Mutating a minibinder against coenzyme F420-0:L-glutamate ligase

The target is a bacterial coenzyme F420-0:L-glutamate ligase.

Target sequence: MSGISILPLQGIPEVRPGDDLARLIAAAGRDLLRSGDVLVVTQKVVSKAEGRVVDLREVEPSAFARSFADRHGKDPRHVEVVLRESRRIVKMDRGLIISETRHGFVCANAGVDASNVPGEETVCLLPIDPDASARKLRGALRERLGLDLPVIISDSFGRAWRTGIANVAVGAAGMQPLLDYRGQRDPHGYTLEASVLAVADELAAAAELVMNKTDGIPAAAVRGYPYSPGEGSAKDLVMPPERDLFR

Starting binder: GITYAEVEDAFDILINYAHGPGDDEDPSEEDKERAVAKLRVYAKKLSESKNPRYRRLARAIRTILAGNIELVSEDYLDRLQFAAYKQHRENQ

Backbone model:
């Protein structure tokens, strides 16, 4: 392997509910994308295209949401949306809500985020099924460009014991999201027993370097990484409950 | 029976009793005792459910009510209240 390139997809316009995201990505990537690339797309544009936008003016908060929001100086409508998107609460402390989503992701605010549309009181939810979103986008790009590329849908998560956020894969199609070294031998002949690499998360994190928070670039190609083809699922990256030391 | 609004109110009273600012607006002992009585009714109802998650919630509520509520963290009380919120939404 001679190196990896990370290439931003320029020219994708502001995505709105109902937009054909595959068409917009195909147009932006037509002269850039090549066979062998892994396409990384931020969940925010996927969610917007899929209509996962909620108008807070239409939210009637529960008494619980009002009580929590009042105690912590929060918008009770926002808290209510977070509660509705939560399957389980991991921590509710000093205004922070860490929850498990319907997908099994443990993250702040159940992945609910500002839509970033000026003058609007809207929030954006995670896609209902990011793996299905990735599969749909992969298939549509194959039809439009003749390229069958793995697709990773990414999002920014905080992490236990470490400062800062990092991007992870919340959806995956066309590649195996884990690289399993277990049962192989290291250079000294010892059997590797614990080395399972979350390559989809590493690709999502690398892509963020050119997508970044300030430029609003929602997609990038990672070129030169020898991924393992397969159907895969980002659910494979979620720690099973019986092995989760922090549950 | 007990309504969900009464369950929410009872939890809010307990949170403010245990973790309020310590001024005249905090719930009284009488307020706390009424909230405890309401949550005992709720826990009894949950204990009779066929759903094991609801029976676990009943046991968790009974445990905090049997001890000193002031020693129960605000986080844990909020997480129990979320479980009650979730139970209500699942049964509408």
């Amino acid at each position: 392997m001679s190196g990896i390139s990370i290439l931003p997809l320029q020219g994708i316009p502001e995505v709105r509910p109902g937009d054909d995201l595959a068409r917009l990505i195909a147009a932006a990537g037509r002269d850039l994308l090549r066979s062998g690339d892994v396409l990384v797309v931020t969940q925010k544009v996927v969610s917007k295209a899929e209509g996962r936008v909620v108008d807070l003016r239409e939210v009637e908060p529960s008494a619980f949401a009002r009580s929590f929001a009042d105690r912590h100086g929060k918008d009770p409508r926002h808290v209510e949306v977070v509660l509705r998107e939560s399957r389980r609460i991991v921590k509710m402390d000093r205004g922070l809500i860490i929850s498990e989503t319907r997908h099994g992701f443990v993250c702040a605010n159940a992945g609910v985020d500002a839509s970033n549309v000026p003058g609007e009181e809207t929030v954006c939810l995670l896609p209902i099924d990011p793996d299905a979103s990735a599969r749909k986008l992969r298939g549509a790009l194959r039809e439009r460009l003749g390229l069958d590329l793995p697709v990773i849908i990414s999002d920014s998560f905080g992490r236990a014991w470490r400062t800062g956020i990092a991007n992870v894969a919340v959806g995956a199609a066309g590649m195996q999201p884990l690289l399993d070294y277990r049962g192989q031998r290291d250079p000294h002949g010892y059997t590797l027993e614990a080395s399972v690499l979350a390559v989809a998360d590493e690709l999502a994190a690398a892509a963020e370097l050119v997508m970044n928070k300030t430029d609003g670039i929602p997609a990038a190609a990672v070129r030169g990484y020898p991924y393992s083809p397969g159907e895969g699922s980002a659910k494979d990256l979620v720690m099973p409950p019986e092995r989760d030391l922090f549950r | 029976g007990i309504t969900y609004a009464e369950v929410e109110d009872a939890f809010d009273i307990l949170i403010n009793y245990a973790h309020g600012p310590g001024d005249d607006e905090d719930p009284s002992e009488e307020d706390k005792e009424r909230a405890v009585a309401k949550l005992r009714v709720y826990a009894k109802k949950l204990s009779e459910s066929k759903n094991p998650r609801y029976r676990r919630l009943a046991r968790a509520i009974r445990t905090i009510l049997a001890g000193n509520i002031e020693l129960v963290s605000e986080d844990y009380l909020d997480r129990l209240q979320f479980a009650a919120y979730k139970q209500h939404r699942e049964n509408q």

All structures and binding effects here are model predictions, and experiments might show otherwise.

Would E8F/K86W likely compromise the binder's hold on the target?

Result: Yes, likely severely, so the starting binder remains the baseline. E8, in the binder's first helix, rests against target A63, while K86, in its fourth helix, hydrogen-bonds to the backbone of target S86. Tryptophan cannot readily mimic lysine's flexible reach, but the candidate has no reliable modelled position, leaving the cause uncertain.

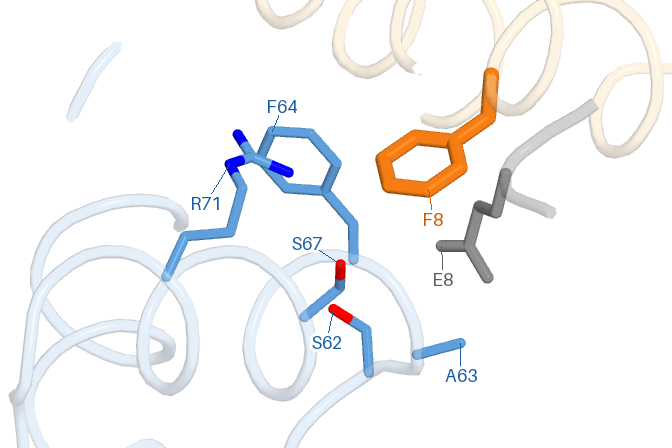
E8F near target A63 and F64, with the old side chain gray, the new one orange and target residues blue. Only one of the repeated predictions is pictured each time, with dashes for its possible hydrogen bonds; the text counts only contacts that most of the models share.

Is the interaction likely to be reinforced by Q81L/R89S?

Result: No, it is likely badly undermined, and the baseline stands. On the fourth helix, Q81 lies against target F64 and R89 against target R84. Serine removes a positive charge from beside another, but also most of the side chain. No dependable complex emerges to show which mutation matters.

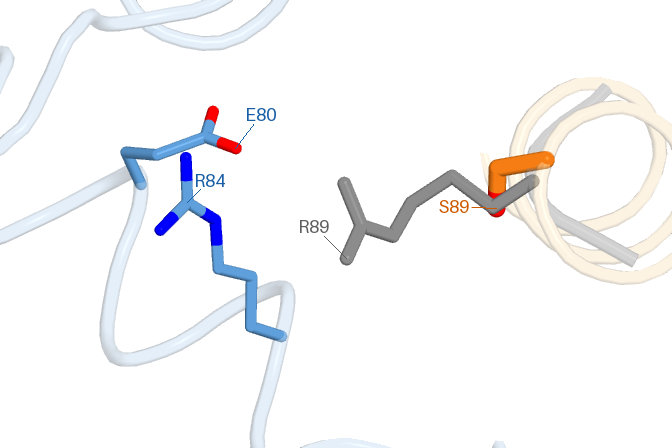
R89S beside target E80 and R84.

Is the Q81R/R89Y variant predicted to lose affinity?

Result: No, it gains predicted affinity and becomes the baseline. Binder R81 keeps the contact with target F64 and adds a hydrogen bond to S67, despite approaching the positive R71. Binder Y89 only grazes target S62, but ends the like-charge pairing with R84. Either the new bond or that relief could explain the gain.

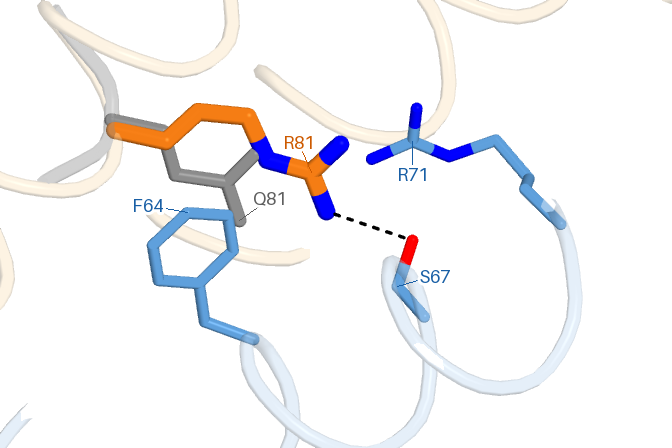
Q81R with target F64, S67 and R71.

Should I worry that E8D/Y85W might wreck binding?

Result: No, it is predicted to enhance binding, and both mutations join the baseline. On the fourth helix, W85 trades tyrosine's hydrogen bond to target E80 for one to S62, stays against F64 and L83, and reaches R84. The shorter binder D8 withdraws to the fringe of target A63 and F64. The broader ring plausibly suits this partly hydrophobic patch, though its effect is not isolated.

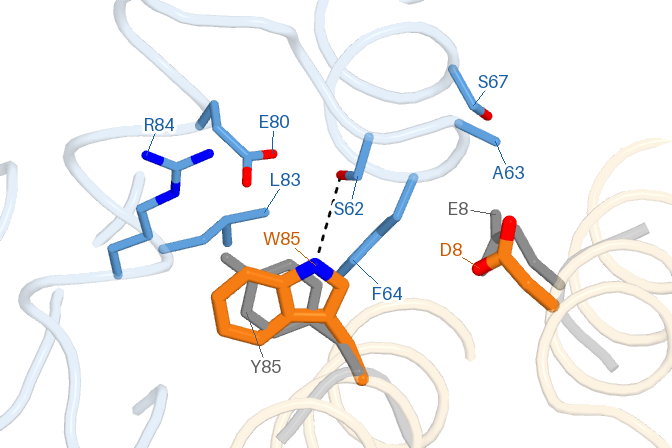
Y85W and E8D with target S62, A63, F64, E80, L83 and R84.

Would H88N/Y89L strengthen the binder's grip?

Result: Yes, the modelled grip strengthens, making this the baseline. Binder position 88 has no lasting target contact either way, but L89 settles against target R84, which tyrosine only brushed. Leucine may suit the hydrocarbon stem of that arginine. Binder E74 gains a hydrogen bond to target H72, and K86 one to the R84 backbone, while binder D12 and R81 lose theirs to S67.

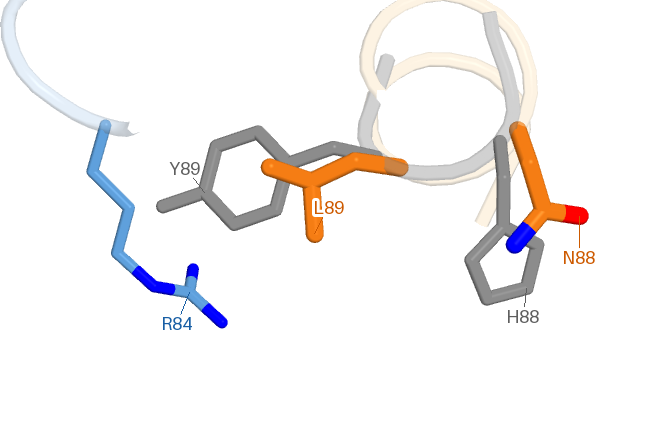
Y89L and H88N, with target R84.

Would D12E/D78Y likely compromise the hold?

Result: Yes, likely weakening it, so neither is kept. First-helix position 12 only skims target S67 with either acid. On the fourth helix, D78 forms a salt bridge with target R71; tyrosine substitutes a hydrogen bond, keeps touching M92 and adds F64 and F68. The extra contact may not repay the lost charge pairing.

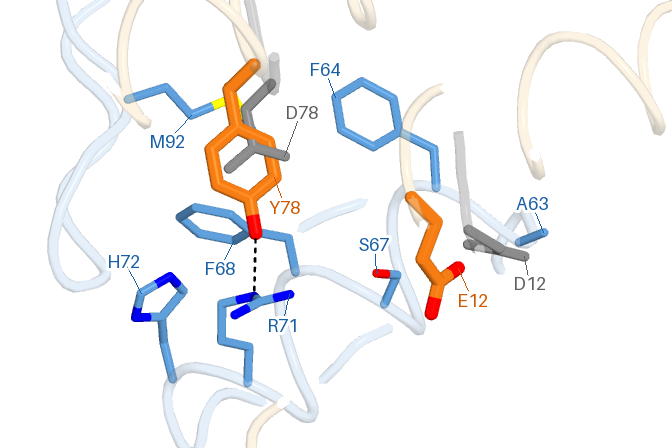
D78Y and D12E with target S67, F68, R71 and M92.

Is the interaction likely to be reinforced by N68D/D78Y?

Result: No, it is likely undermined, and the baseline stands. Binder position 68, in a loop, makes no stable target contact. Y78 again replaces the salt bridge, and binder I15 again loses touch with target R71. A similar decline with a different partner mutation points toward D78Y as the cause.

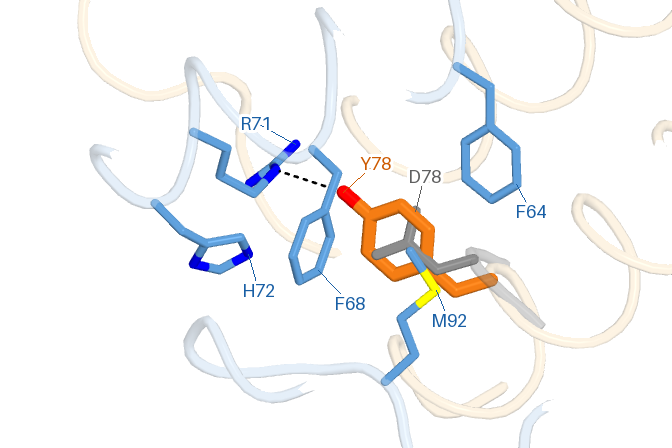
D78Y with target F64, F68, R71 and M92.

Is the K38D/P52A variant predicted to lose affinity?

Result: No, predicted affinity is about the same, and the baseline is retained. These positions, in the binder's second and third helices, do not engage the target before or after, probably explaining why even a charge reversal matters little.

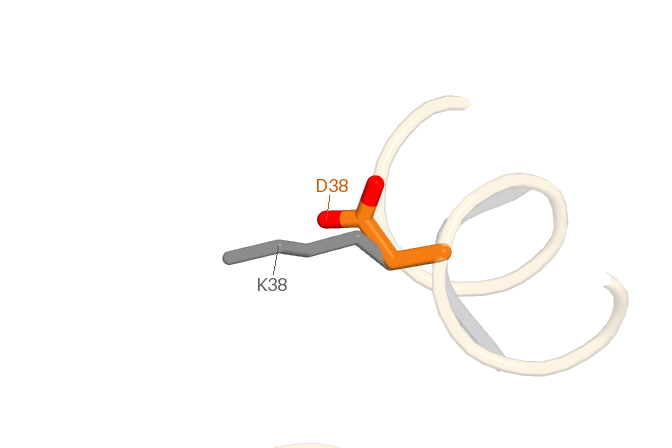
K38D, with no target residue close enough to draw.

Should I worry that D78I/R81W might wreck binding?

Result: Yes, binding is predicted to worsen sharply, so both are dropped. Binder I78 touches target F64 and M92 but cannot pair with R71, while W81 spreads across A63, F64 and S67. Binder D75 also loses its hydrogen bond to the target M92 backbone. Added hydrophobic surface seems a poor exchange for these polar links.

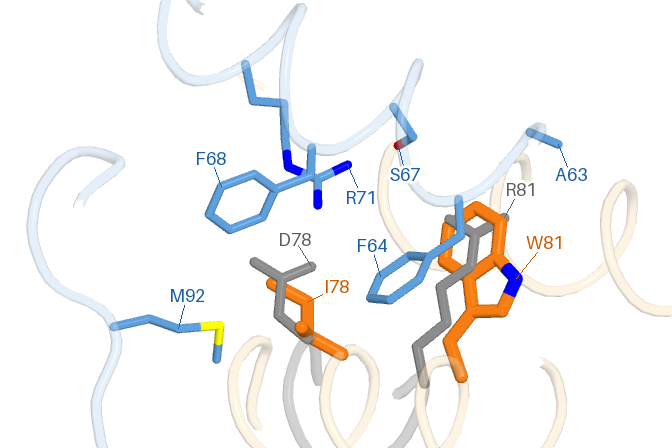
D78I and R81W with target A63, F64, S67, R71 and M92.

Would D8M/D75E strengthen the grip?

Result: No, the predicted grip is far weaker, and the baseline stays. Binder D8 is peripheral, but fourth-helix D75 forms a salt bridge with target K91 and a hydrogen bond to the M92 backbone. Glutamate keeps the charge but may be too long for that geometry; without a trustworthy pose, this is conjecture.

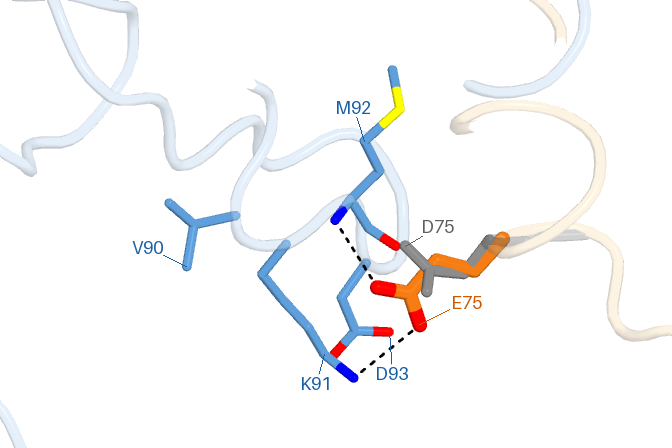
D75E beside target K91, M92 and D93.

Would D78S/R81V likely compromise the hold?

Result: Yes, likely severely, and neither is adopted. Binder S78 still touches target M92 and V81 still touches F64, but the salt bridge from position 78 to R71 disappears. That loss may again be costly, and valine also favors helices less than arginine does.

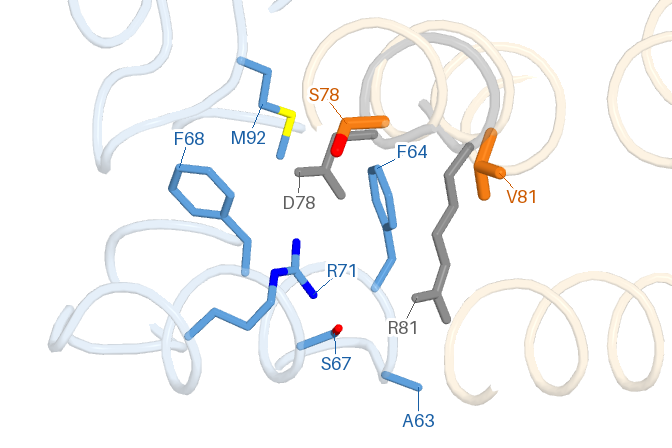
D78S and R81V with target F64, R71 and M92.

Is the interaction likely to be reinforced by R81M/F82L?

Result: No, it is likely badly undermined, leaving the baseline unchanged. Beside R81, binder F82 nestles among target F64, L83 and the stretch from S86 to I89. Leucine may underfill that site, though the model cannot place this candidate with confidence or separate the mutations.

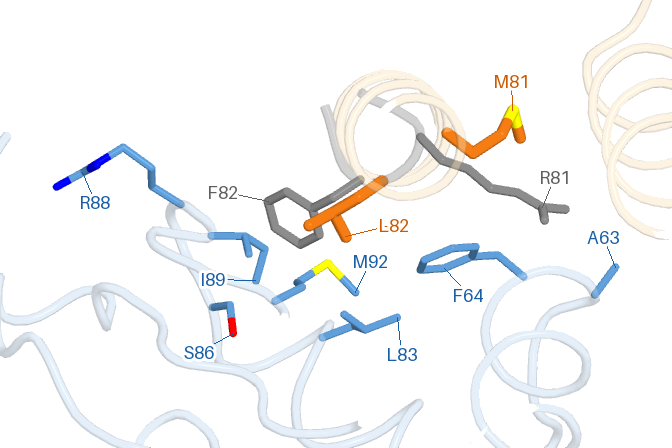
F82L and R81M with target F64, L83, S86, R88 and I89.

Is the D75S/R79K variant predicted to lose affinity?

Result: Yes, predicted affinity falls, so the baseline stays. Binder S75 preserves the hydrogen bond to the target M92 backbone but gives up the K91 salt bridge. K79, a helical turn along, keeps arginine's contact with target I89 and adds V90. The missing negative charge is the more apparent explanation.

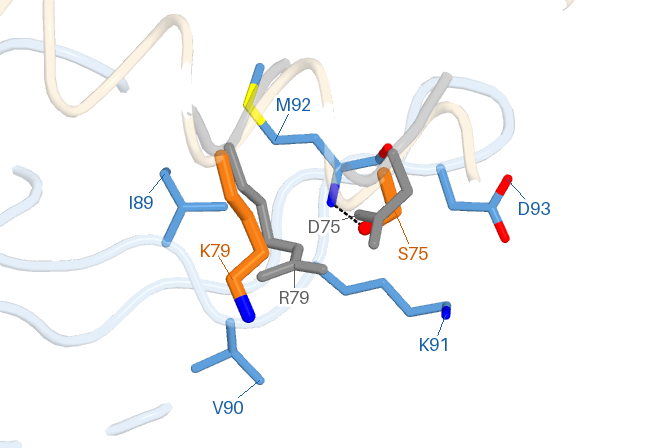
D75S and R79K with target I89, V90, K91 and M92.

Should I worry that D75N/N88H might wreck binding?

Result: Yes, binding is predicted to worsen greatly, and both are discarded. Binder H88 stays clear of the target. N75 resembles aspartate in shape and keeps the bond to the target M92 backbone, but cannot form the K91 salt bridge. Charge again seems important, though the contacts do not explain why this candidate fares worse than the one with serine.

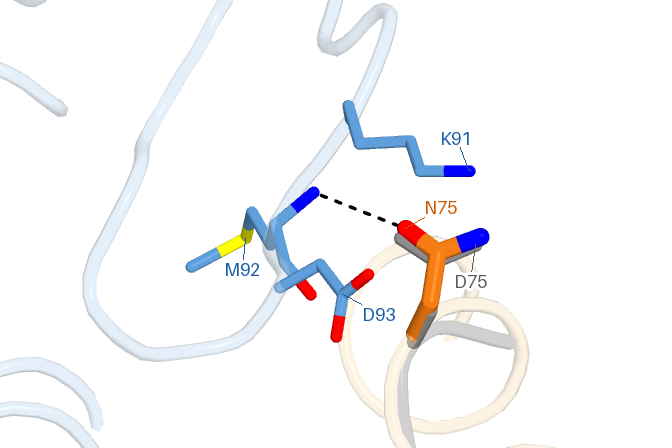
D75N with target K91, M92 and D93.

Would D8F/L89W strengthen the grip?

Result: No, the modelled grip weakens greatly, and the baseline holds. Binder F8 makes fuller contact with target A63 and F64, and W89 stays against R84, while binder E74 loses its hydrogen bond to target H72. The rings may nudge the binder out of place, but the contacts hardly account for so large a drop.

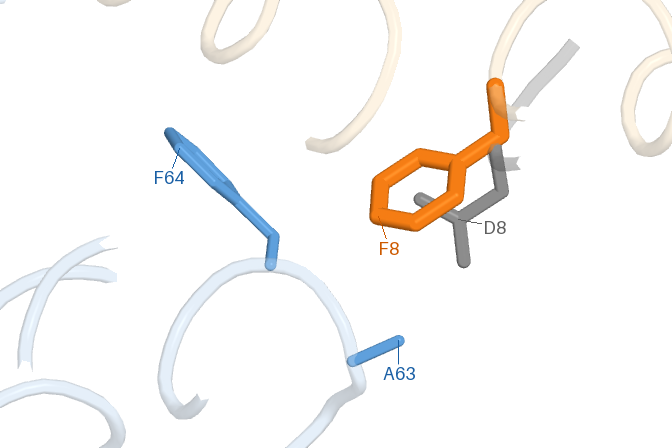
D8F with target A63 and F64.

Would D12E/F82P likely compromise the hold?

Result: Yes, likely severely, so neither is kept. Binder D12 only skirts target A63 and S67, whereas F82 is central. Proline removes its aromatic ring and tends to disrupt helices, making it the likelier culprit, although no credible pose is found.

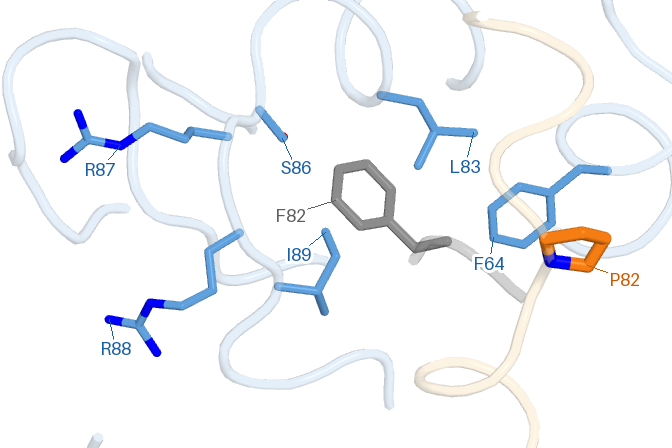
F82P laid onto the baseline's pose, near target F64, L83 and I89.

Is the interaction likely to be reinforced by D8G/F82W?

Result: No, it is likely badly undermined, and the baseline stands. Tryptophan may be too bulky for the site binder F82 occupies between target F64 and I89, and glycine may loosen the binder's first helix. The predicted placement is too uncertain to tell.

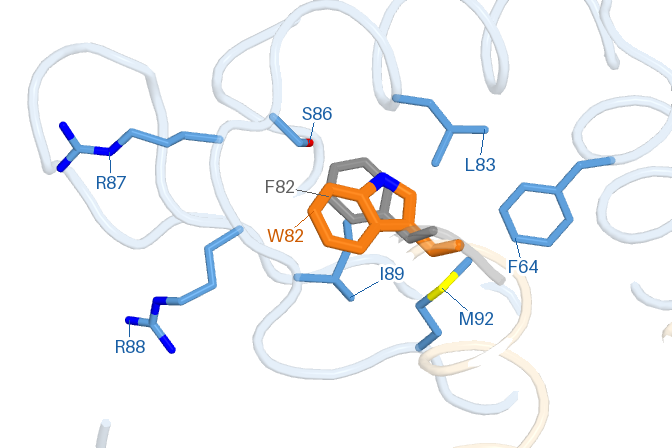
F82W with target F64, L83, S86, R88 and I89.

Is the R81Q/L89M variant predicted to lose affinity?

Result: Yes, a large loss is predicted, and neither mutation is kept. Binder Q81 still meets target F64, but M89 lacks leucine's steady contact with R84, and binder E74 loses its bond to target H72. Flexible methionine may secure the helix end less well, though the return to glutamine could also contribute.

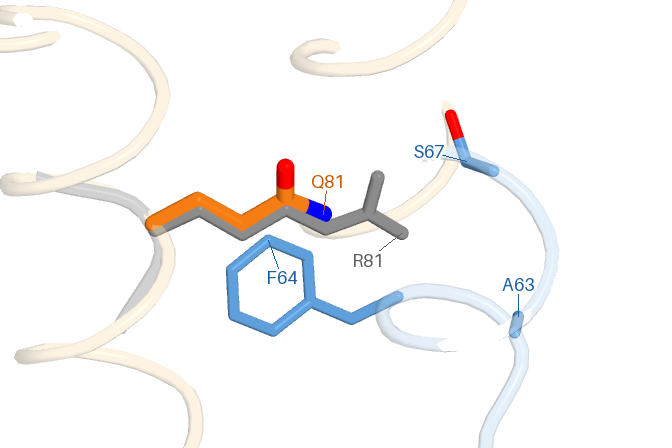
R81Q with target A63, F64 and S67.

The best design is the H88N/Y89L candidate, which carries E8D/Q81R/Y85W/H88N/R89L relative to the start. Its predicted binding is far better than the starting binder's, and its interface is modelled with confidence.

Final binder: GITYAEVDDAFDILINYAHGPGDDEDPSEEDKERAVAKLRVYAKKLSESKNPRYRRLARAIRTILAGNIELVSEDYLDRLRFAAWKQNLENQ

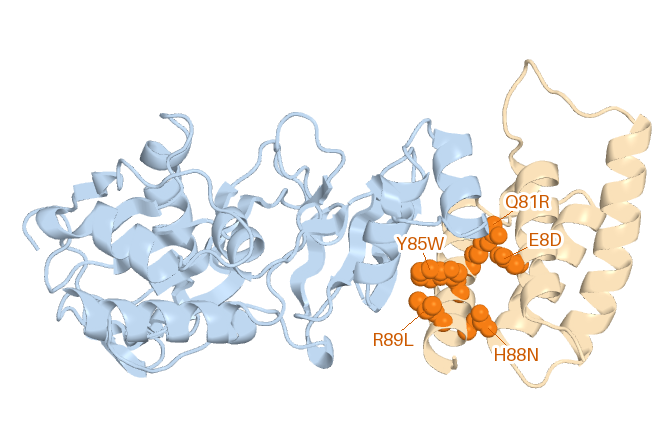
The final complex, with the target pale blue, the binder pale orange and side chains that differ from the start as orange spheres.

The predictions favor a binder whose fourth helix carries the interface, with acids at one end and aromatic rings further along. Binder E74 and D78 pair with target R71, and D75 pairs with K91 while bonding to the M92 backbone. Phenylalanine at binder 82 fills the site around target F64, L83 and I89, with tryptophan at 85 alongside. Arginine at binder 81 lies against target F64, leucine at 89 rests on R84, and lysine at 86 bonds to the target backbone. Binder I15 and R79 add contact with target R71 and I89, respectively.

The predictions argue against removing the charge at binder 75 or 78, lengthening D75, replacing F82 or R81, or putting bulky hydrophobic residues at position 8. Because mutations were tested in pairs, these preferences are inferences, best supported where several candidates agree. Extra contact alone is no promise of better predicted binding, especially when it costs a salt bridge.